Target: Lysozyme inhibitor LprI-like N-terminal domain-containing protein, from Paracoccaceae.

Target sequence: MTVDLRLLGMAFAGVLSLSGWVSAGFAQQLDCSNPVAQVEMTGCASLDYDKADAALNAVWKQAMAKAQEMDKSIGAGDVPAATILRDAQRAWIPYRDKACEAESLKARGGTLQQQLFYECLTRMTGIRTDDLASFATEY

Starting binder: QIFSFEFQMDMVDEIYKMDLEEVQKFFLEKFEELKPKLSPEDQEEFVQMYLFAFKFWLRSKKQ

Folding the sequences together gives this model.
């Protein structure tokens, strides 16, 4: 069967985004109260990361709104707070991914590796969410 | 199987600074380079790698 990557590049990012649609279908059939198979445990870890990512996005909007409010009163030569905040986030994302790749080495070559990766992503994303919430809060 | 977890994470890292057109071109070119060496089963693994990396890319663009 020949794969057509043009169809993949045209994937529905909005309502039918691959991450949202596939994860929702899998999660609806998954019981995370007592997973026993590795595929279930990895799926539950991925679902936990989906939730952590959603929480990060919500707080990101609040932190960016705070930065934009700060920018209403900056001088002509000042770097906008919004720029500094976004640059920090863009540096943090690849760092998180590489750090969690390294953490997953404990289970390198096995099916547990992805579970540990997602668990690390969830943990680090939660810490970043807390830091962004602190930034968004009045000092 | 054929694309190690580390290889997939390298693909994720490479695409974070790309826009959508650049991501599509990057994976299409990579696929055409590899296709003569890939069985149909391995081509499906390439698709799964692309979907994995694209999910990370989509999430990064929300920020």
């Amino acid at each position: 069967m020949t794969v057509d990557l043009r169809l993949l590049g045209m994937a529905f990012a909005g309502v039918l985004s691959l991450s949202g649609w596939v994860s929702a279908g899998f999660a609806q059939q998954l019981d995370c109260s007592n997973p026993v198979a590795q595929v279930e445990m990895t799926g539950c870890a991925s679902l936990d990361y989906d939730k952590a990512d959603a929480a990060l996005n919500a707080v990101w909007k609040q932190a960016m709104a705070k930065a934009q409010e700060m920018d209403k009163s900056i001088g002509a030569g000042d770097v906008p707070a919004a720029t500094i905040l976004r640059d920090a986030q863009r540096a943090w994302i690849p760092y998180r991914d590489k750090a969690c790749e390294a953490e997953s080495l404990k289970a390198r070559g096995g099916t547990l590796q992805q579970q540990l990766f997602y668990e690390c992503l969830t943990r680090m994303t939660g810490i970043r969410t807390d830091d962004l919430a602190s930034f968004a809060t009045e000092y | 199987q054929i694309f190690s977890f580390e290889f997939q994470m390298d693909m994720v890292d490479e695409i974070y600074k790309m826009d959508l057109e650049e991501v599509q071109k990057f994976f299409l070119e990579k696929f055409e380079e590899l296709k003569p060496k890939l069985s149909p089963e391995d081509q499906e693994e390439f698709v799964q790698m692309y979907l994995f990396a694209f999910k990370f890319w989509l999430r990064s663009k929300k920020q």

Every structure described here is modelled, and every outcome is a prediction drawn from the modelled interface; nothing has been measured.

## Trial 1: tyrosine in place of Asp13

With tyrosine in place of Asp13 in the binder's first helix, the predicted affinity, set against the starting binder, comes out ahead. In the starting binder, Asp13 only lies against the target's Lys98. Tyr13 packs on the target's Asp97 and Lys98, and its side chain hydrogen-bonds to the backbone of both and to Glu101. The likely reason is that a large aromatic ring with a polar hydroxyl can pack and hydrogen-bond at once. The Tyr13 variant becomes the current lead.

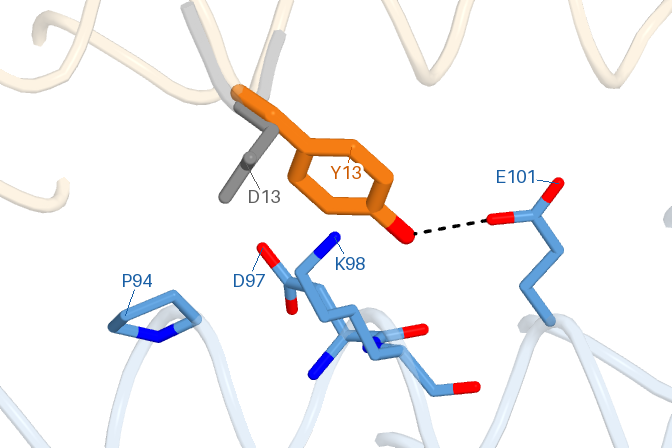
Tyrosine in place of Asp13, with the old side chain in gray, the new one in orange and the target's Pro94, Asp97, Lys98 and Glu101 in blue. In every panel, a dashed line is a polar contact in that particular model; the description keeps to bonds found in a majority of the models.

## Trial 2: threonine in place of Gln43

With threonine in place of Gln43, in the third helix, the binder is predicted to engage the target about as strongly as the current lead does. Gln43 packs on the target's Val3; the shorter Thr43 has no steady partner. The binder's Leu58 also loses its packing on the target's Leu16. Neither loss seems to matter much, which suggests that this edge of the interface carries little of the binding. The lead is unchanged.

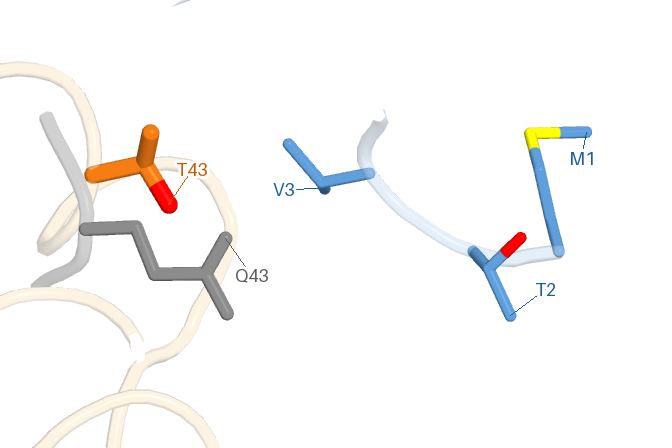
Threonine in place of Gln43, shown with the target's Met1, Thr2 and Val3.

## Trial 3: serine in place of Phe5, threonine in place of Phe54

What this pair of substitutions is predicted to do to binding is weaken it, by a large margin. In the lead, Phe5 of the first helix packs on the target's Glu101, Gln113, Gln114 and Phe117, while Phe54 of the third helix packs on Val15 and Leu16. The model cannot place the variant reliably, so its contacts can't be read. Both changes swap a large aromatic side chain for a small polar one, a plausible cause, but the trial cannot divide the blame. The lead stays.

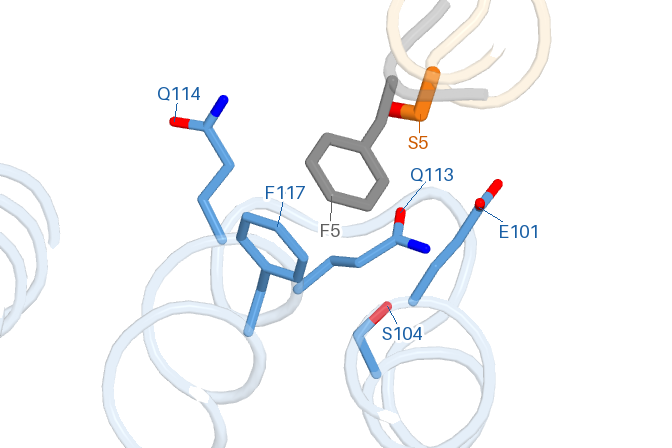
Serine in place of Phe5, laid onto the earlier design's pose, with the target's Glu101, Ser104, Gln113, Gln114 and Phe117.

## Trial 4: tyrosine in place of Phe52 and of Lys62

With tyrosine at both third-helix positions, the variant binds the target worse, probably. Phe52 makes only marginal contact with the target's Gln114 and Tyr118, and Tyr52 does little more, adding a light touch on Phe117. Residue 62 packs on the target's Asn57 before and after. The binder's Arg59 loses its packing on Tyr49. One possible factor is the loss of a positive charge at position 62, but the contacts don't settle it. The lead is kept.

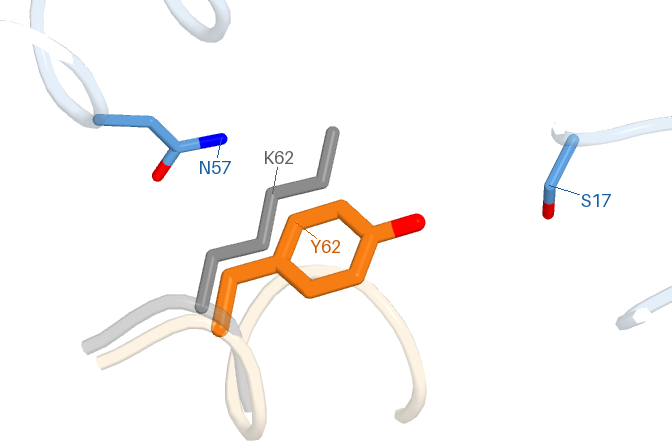
Tyrosine in place of Lys62, shown with the target's Ser17 and Asn57.

## Trial 5: serine in place of Tyr16, valine in place of Phe52

It is binding to the target that is assessed here, and this double variant is predicted to bind far less strongly than the current lead. Tyr16, in the first helix, packs on the target's Ile93, Pro94 and Asp97 and hydrogen-bonds to Asp97. Ser16 only grazes Pro94, and Val52 has no steady partner. Tyr13 also loses its contacts with Asp97 and with the backbone of Lys98. Serine is probably too small to replace the tyrosine's packing, though Val52 may share in the loss. The lead stands.

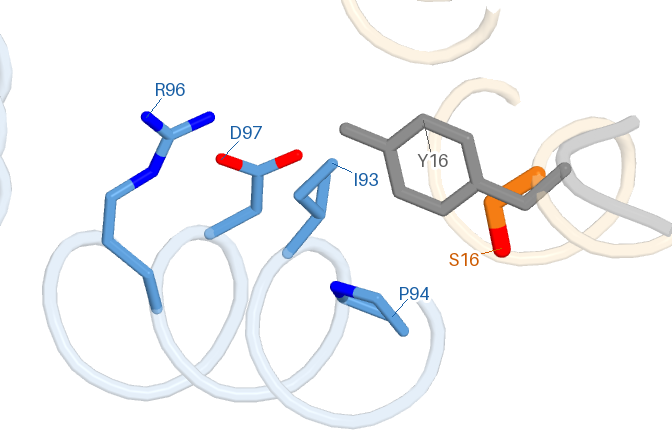
Serine in place of Tyr16, shown with the target's Ile93, Pro94, Arg96 and Asp97.

## Trial 6: phenylalanine in place of Tyr13

Entry for the Phe13 variant of this binder. Verdict: impaired binder, by prediction. This substitution removes only a hydroxyl. Tyr13 hydrogen-bonds to the backbone of the target's Asp97 and Lys98 and to Glu101; Phe13 has none of these bonds and packs on Pro94 and Lys98 instead. The binder's Asp10 regains a salt bridge with Lys98. The hydroxyl's hydrogen bonds therefore seem to be worth more than the ring alone. Tyr13 remains in the lead.

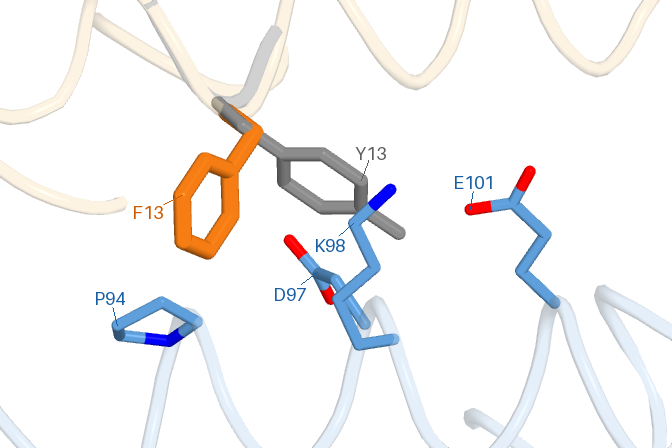
Phenylalanine in place of Tyr13, shown with the target's Pro94, Asp97, Lys98 and Glu101.

## Trial 7: methionine in place of Gln24, glutamate in place of Gln63

The predicted affinity of this double variant, set against the current lead, comes out behind. Met24, in the second helix, packs on the target's Leu8, where Gln24 scarcely reaches Gly9. At the binder's last residue, Gln63 packs on Leu56, Trp60 and Gln89 and hydrogen-bonds to Asn57 and Gln89; Glu63 gives these up for a salt bridge with Arg90. The whole pose shifts, and Tyr16 loses its packing on Ile93. With so much moving, no single cause can be named. The lead is unchanged.

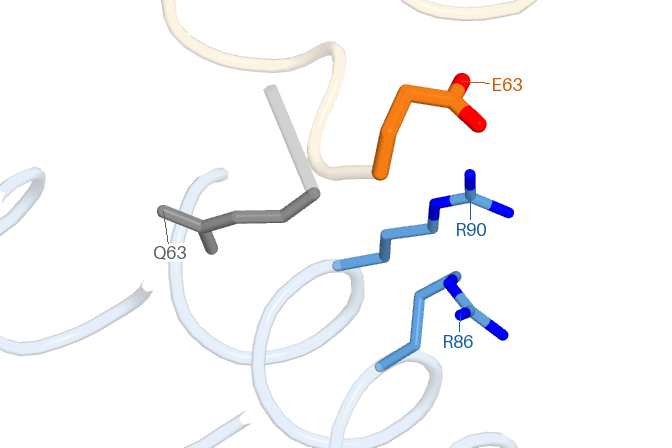
Glutamate in place of Gln63, with the old binder laid onto the new pose and the target's Arg86 and Arg90.

## Trial 8: aspartate in place of Phe56

With aspartate in place of Phe56, in the third helix, the binder is predicted to engage the target less strongly than the current lead does. Phe56 packs on the target's Asp97, Phe117 and Leu121. Asp56 loses that packing and sits near Asp97, which has the same charge. Tyr13 also loses its contacts with Asp97 and with the backbone of Lys98. A negative charge probably suits neither the nonpolar surface nor the acidic neighbor. The lead keeps Phe56.

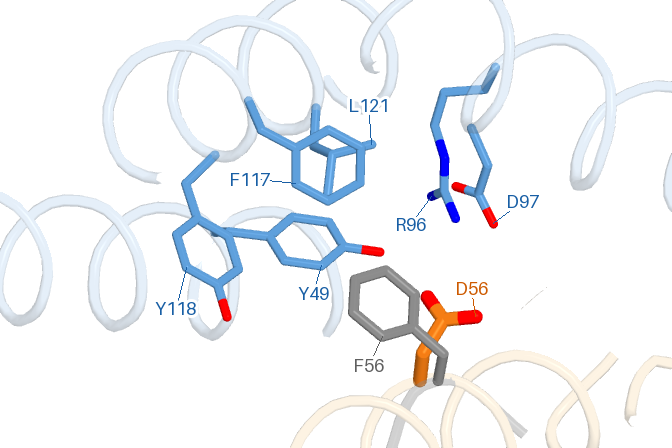
Aspartate in place of Phe56, shown with the target's Tyr49, Arg96, Asp97, Phe117, Tyr118 and Leu121.

## Trial 9: glutamine in place of Phe5

What glutamine in place of Phe5 is predicted to do to binding is weaken it. Phe5 packs on the target's Glu101, Gln113, Gln114 and Phe117. Gln5 still packs on Gln113 and Phe117 and adds a hydrogen bond to Ser104, but it loses the other two contacts. The new bond apparently does not repay the loss of a large aromatic surface. Phe5 stays in the lead.

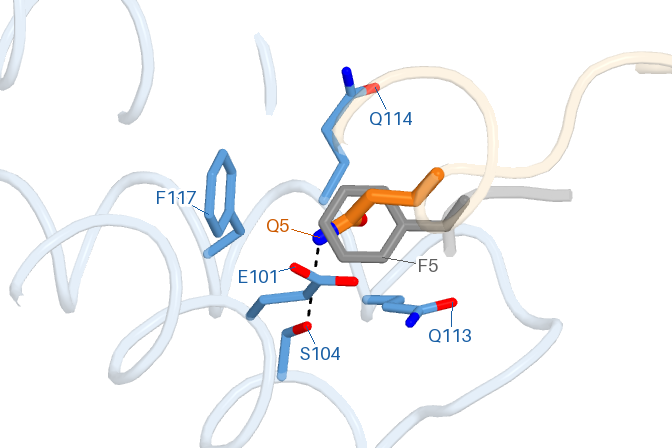
Glutamine in place of Phe5, shown with the target's Glu101, Ser104, Gln113, Gln114 and Phe117.

## Trial 10: leucine in place of Met9, valine in place of Tyr16

With both first-helix substitutions, the variant binds the target far worse, probably. Leu9 packs on the target's Glu101 and Phe117 just as Met9 does. Val16, by contrast, has no steady partner, where Tyr16 packs on Ile93, Pro94 and Asp97 and hydrogen-bonds to Asp97. Tyr13 loses its contacts with Asp97 too. The contacts point towards the missing tyrosine, though the pairing leaves that unproven. The lead stays.

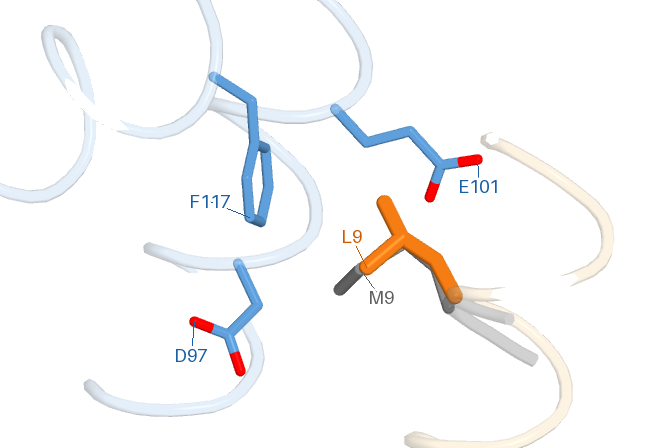
Leucine in place of Met9, shown with the target's Asp97, Glu101 and Phe117.

## Trial 11: proline in place of Val47

It is binding to the target that is assessed for this third-helix variant, and it is predicted to bind about as strongly as the current lead. Val47 packs on the target's Leu8; Pro47 has no steady partner. The binder's Phe31, Phe54 and Leu58 also lose packing, on Leu5 or Leu16. The contacts do not explain why this costs so little, and since proline usually disfavors helices, the result deserves caution. The lead is unchanged.

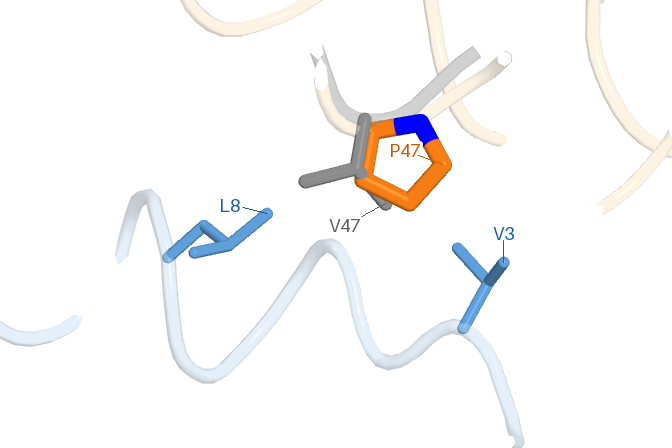
Proline in place of Val47, shown with the target's Val3 and Leu8.

## Trial 12: phenylalanine in place of Glu6, leucine in place of Lys62

Entry for this double variant of the binder. Verdict: a badly impaired binder, by prediction. Glu6, in the first helix, forms a salt bridge with the target's Arg108, despite lying near the like-charged Glu101. Phe6 instead packs on Glu101, Leu105 and Gln113. Leu62 only brushes Asn57 and Trp60, where Lys62 packs on Asn57. Tyr13 again loses its contacts with Asp97. Losing charged side chains may be to blame, but the two changes cannot be separated. The lead stands.

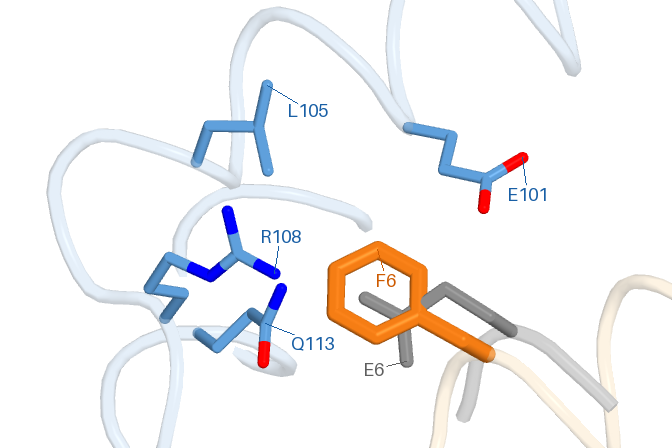
Phenylalanine in place of Glu6, shown with the target's Glu101, Leu105, Arg108 and Gln113.

## Trial 13: serine in place of Gln24, methionine in place of Lys55

The predicted affinity of this double variant, set against the current lead, comes out about even. Gln24 hardly meets the target, and Ser24 has no steady partner. Lys55, in the third helix, forms a salt bridge with the target's Asp50 that Met55 cannot make. The binder's Arg59 loses its salt bridge with Asp53 but keeps the one with Asp50. That remaining bridge may be enough to hold this acidic patch. The lead is kept.

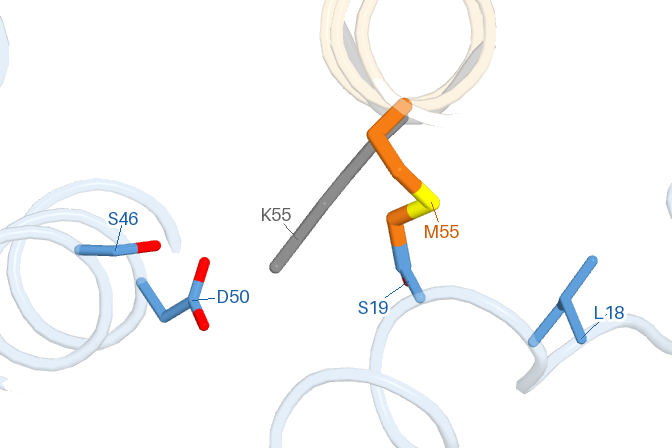
Methionine in place of Lys55, shown with the target's Leu18, Ser19, Ser46 and Asp50.

## Trial 14: isoleucine in place of Lys55, glutamine in place of Phe56

With both third-helix substitutions, the binder is predicted to engage the target less strongly than the current lead does. Ile55 loses the salt bridge with the target's Asp50. Gln56 makes only passing contact with Tyr49, Asp97, Tyr118 and Leu121, where Phe56 packs on Asp97, Phe117 and Leu121. Polar glutamine is probably a poor match for that largely nonpolar surface, although Ile55 may contribute. The lead is unchanged.

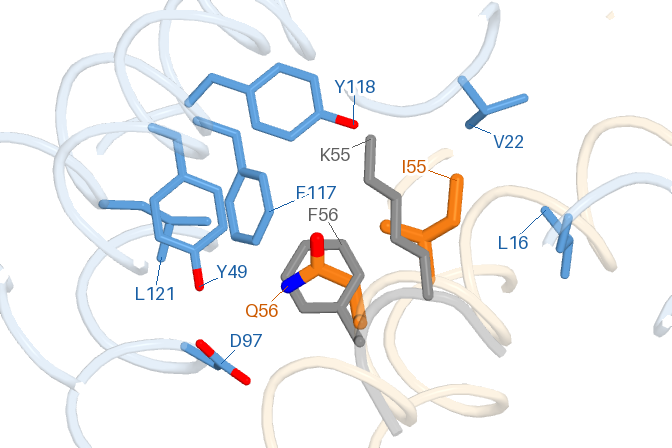
Isoleucine in place of Lys55 and glutamine in place of Phe56, shown with the target's Leu16, Val22, Tyr49, Asp97, Phe117, Tyr118 and Leu121.

## Trial 15: alanine in place of Gln63

What alanine in place of Gln63 is predicted to do to binding is leave it about as it is. Ala63 loses the side-chain hydrogen bonds to the target's Asn57 and Gln89 and the packing on Leu56 and Trp60. It still packs on Gln89, and its backbone still hydrogen-bonds to Arg86 and Arg90. The glutamine side chain therefore seems dispensable at this chain end. The lead keeps Gln63.

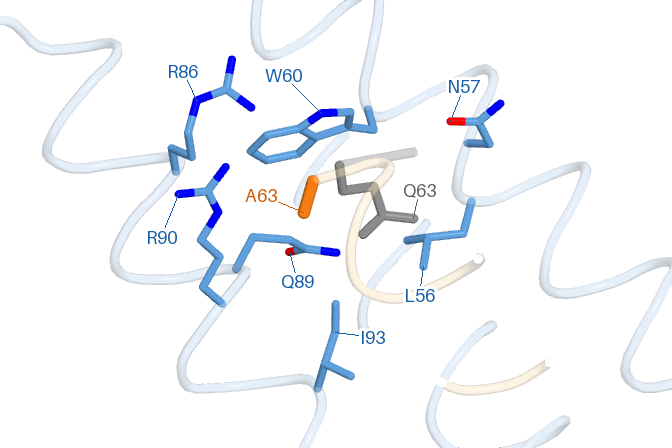
Alanine in place of Gln63, shown with the target's Leu56, Asn57, Trp60, Arg86, Gln89, Arg90 and Ile93.

## Trial 16: methionine in place of Phe56, lysine in place of Arg59

With both third-helix substitutions, the variant binds the target better, probably. Met56 keeps the packing on the target's Phe117 and Leu121 but gives up Asp97. Lys59 still packs on Tyr49, Asp50 and Asp53 and keeps the salt bridge with Asp50, while the binder's Lys62 takes up one with Asp53. Phe52 now packs on Phe117 and Tyr118. Both changes preserve the side chain's general character, nonpolar or positive, which may be why the contacts hold; which one helps is unknown. This variant becomes the current lead.

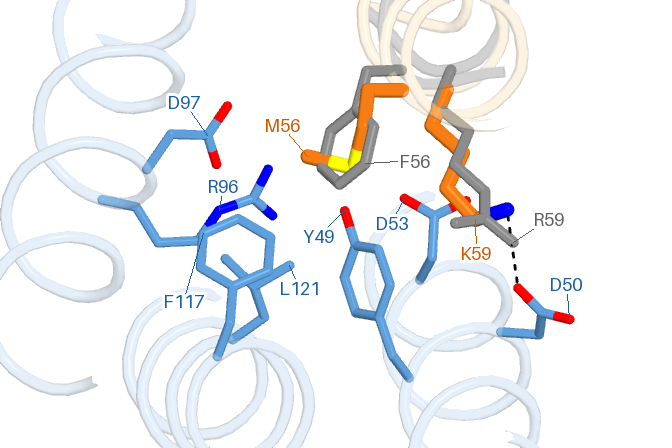
Methionine in place of Phe56 and lysine in place of Arg59, shown with the target's Tyr49, Asp50, Asp53, Arg96, Asp97, Phe117 and Leu121.

## Trial 17: asparagine in place of Lys37

It is binding to the target that is assessed for the Asn37 variant, and it is predicted to bind about as strongly as the current lead. Residue 37, late in the second helix, has no steady target contact before or after, which probably explains the small effect. The lead is unchanged.

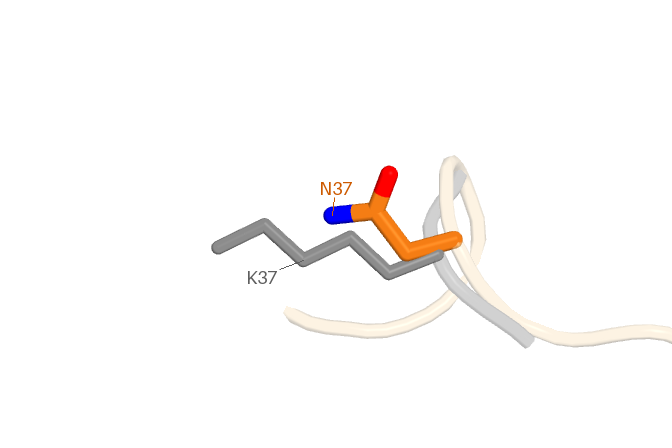
Asparagine in place of Lys37, with no target residue close enough to be drawn.

## The final design

The overall best is the variant from trial 16, which carries Tyr13, Met56 and Lys59. It is predicted to bind far better than the starting binder.

Final binder: QIFSFEFQMDMVYEIYKMDLEEVQKFFLEKFEELKPKLSPEDQEEFVQMYLFAFKMWLKSKKQ

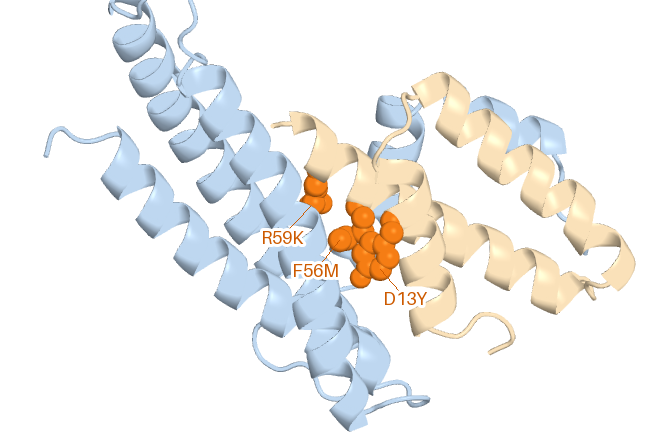
The whole final complex, with the target in pale blue, the binder in pale orange and the side chains that differ from the start as orange spheres.

## What this target wants from a binder

The predictions favor a first helix that presents aromatic side chains to the target. Position 13 wants tyrosine, hydroxyl included, beside Asp97, Lys98 and Glu101. Position 5 wants phenylalanine against Gln113 and Phe117; glutamine falls short there. Tyrosine at 16 looks important, though both replacements were tried alongside other changes.

On the third helix, position 56 wants a sizeable nonpolar side chain against Phe117 and Leu121. Aspartate is predicted to hurt, and glutamine probably does too. Positive side chains at 59 and 62 suit the target's Asp50 and Asp53, and Glu6 suits Arg108, but no trial isolates any of these. Positions 37, 43 and 63 tolerate at least one change, so they are the less risky places to adjust other properties. What to avoid is small or polar replacements at the packed aromatic positions, and negative charge near Asp97.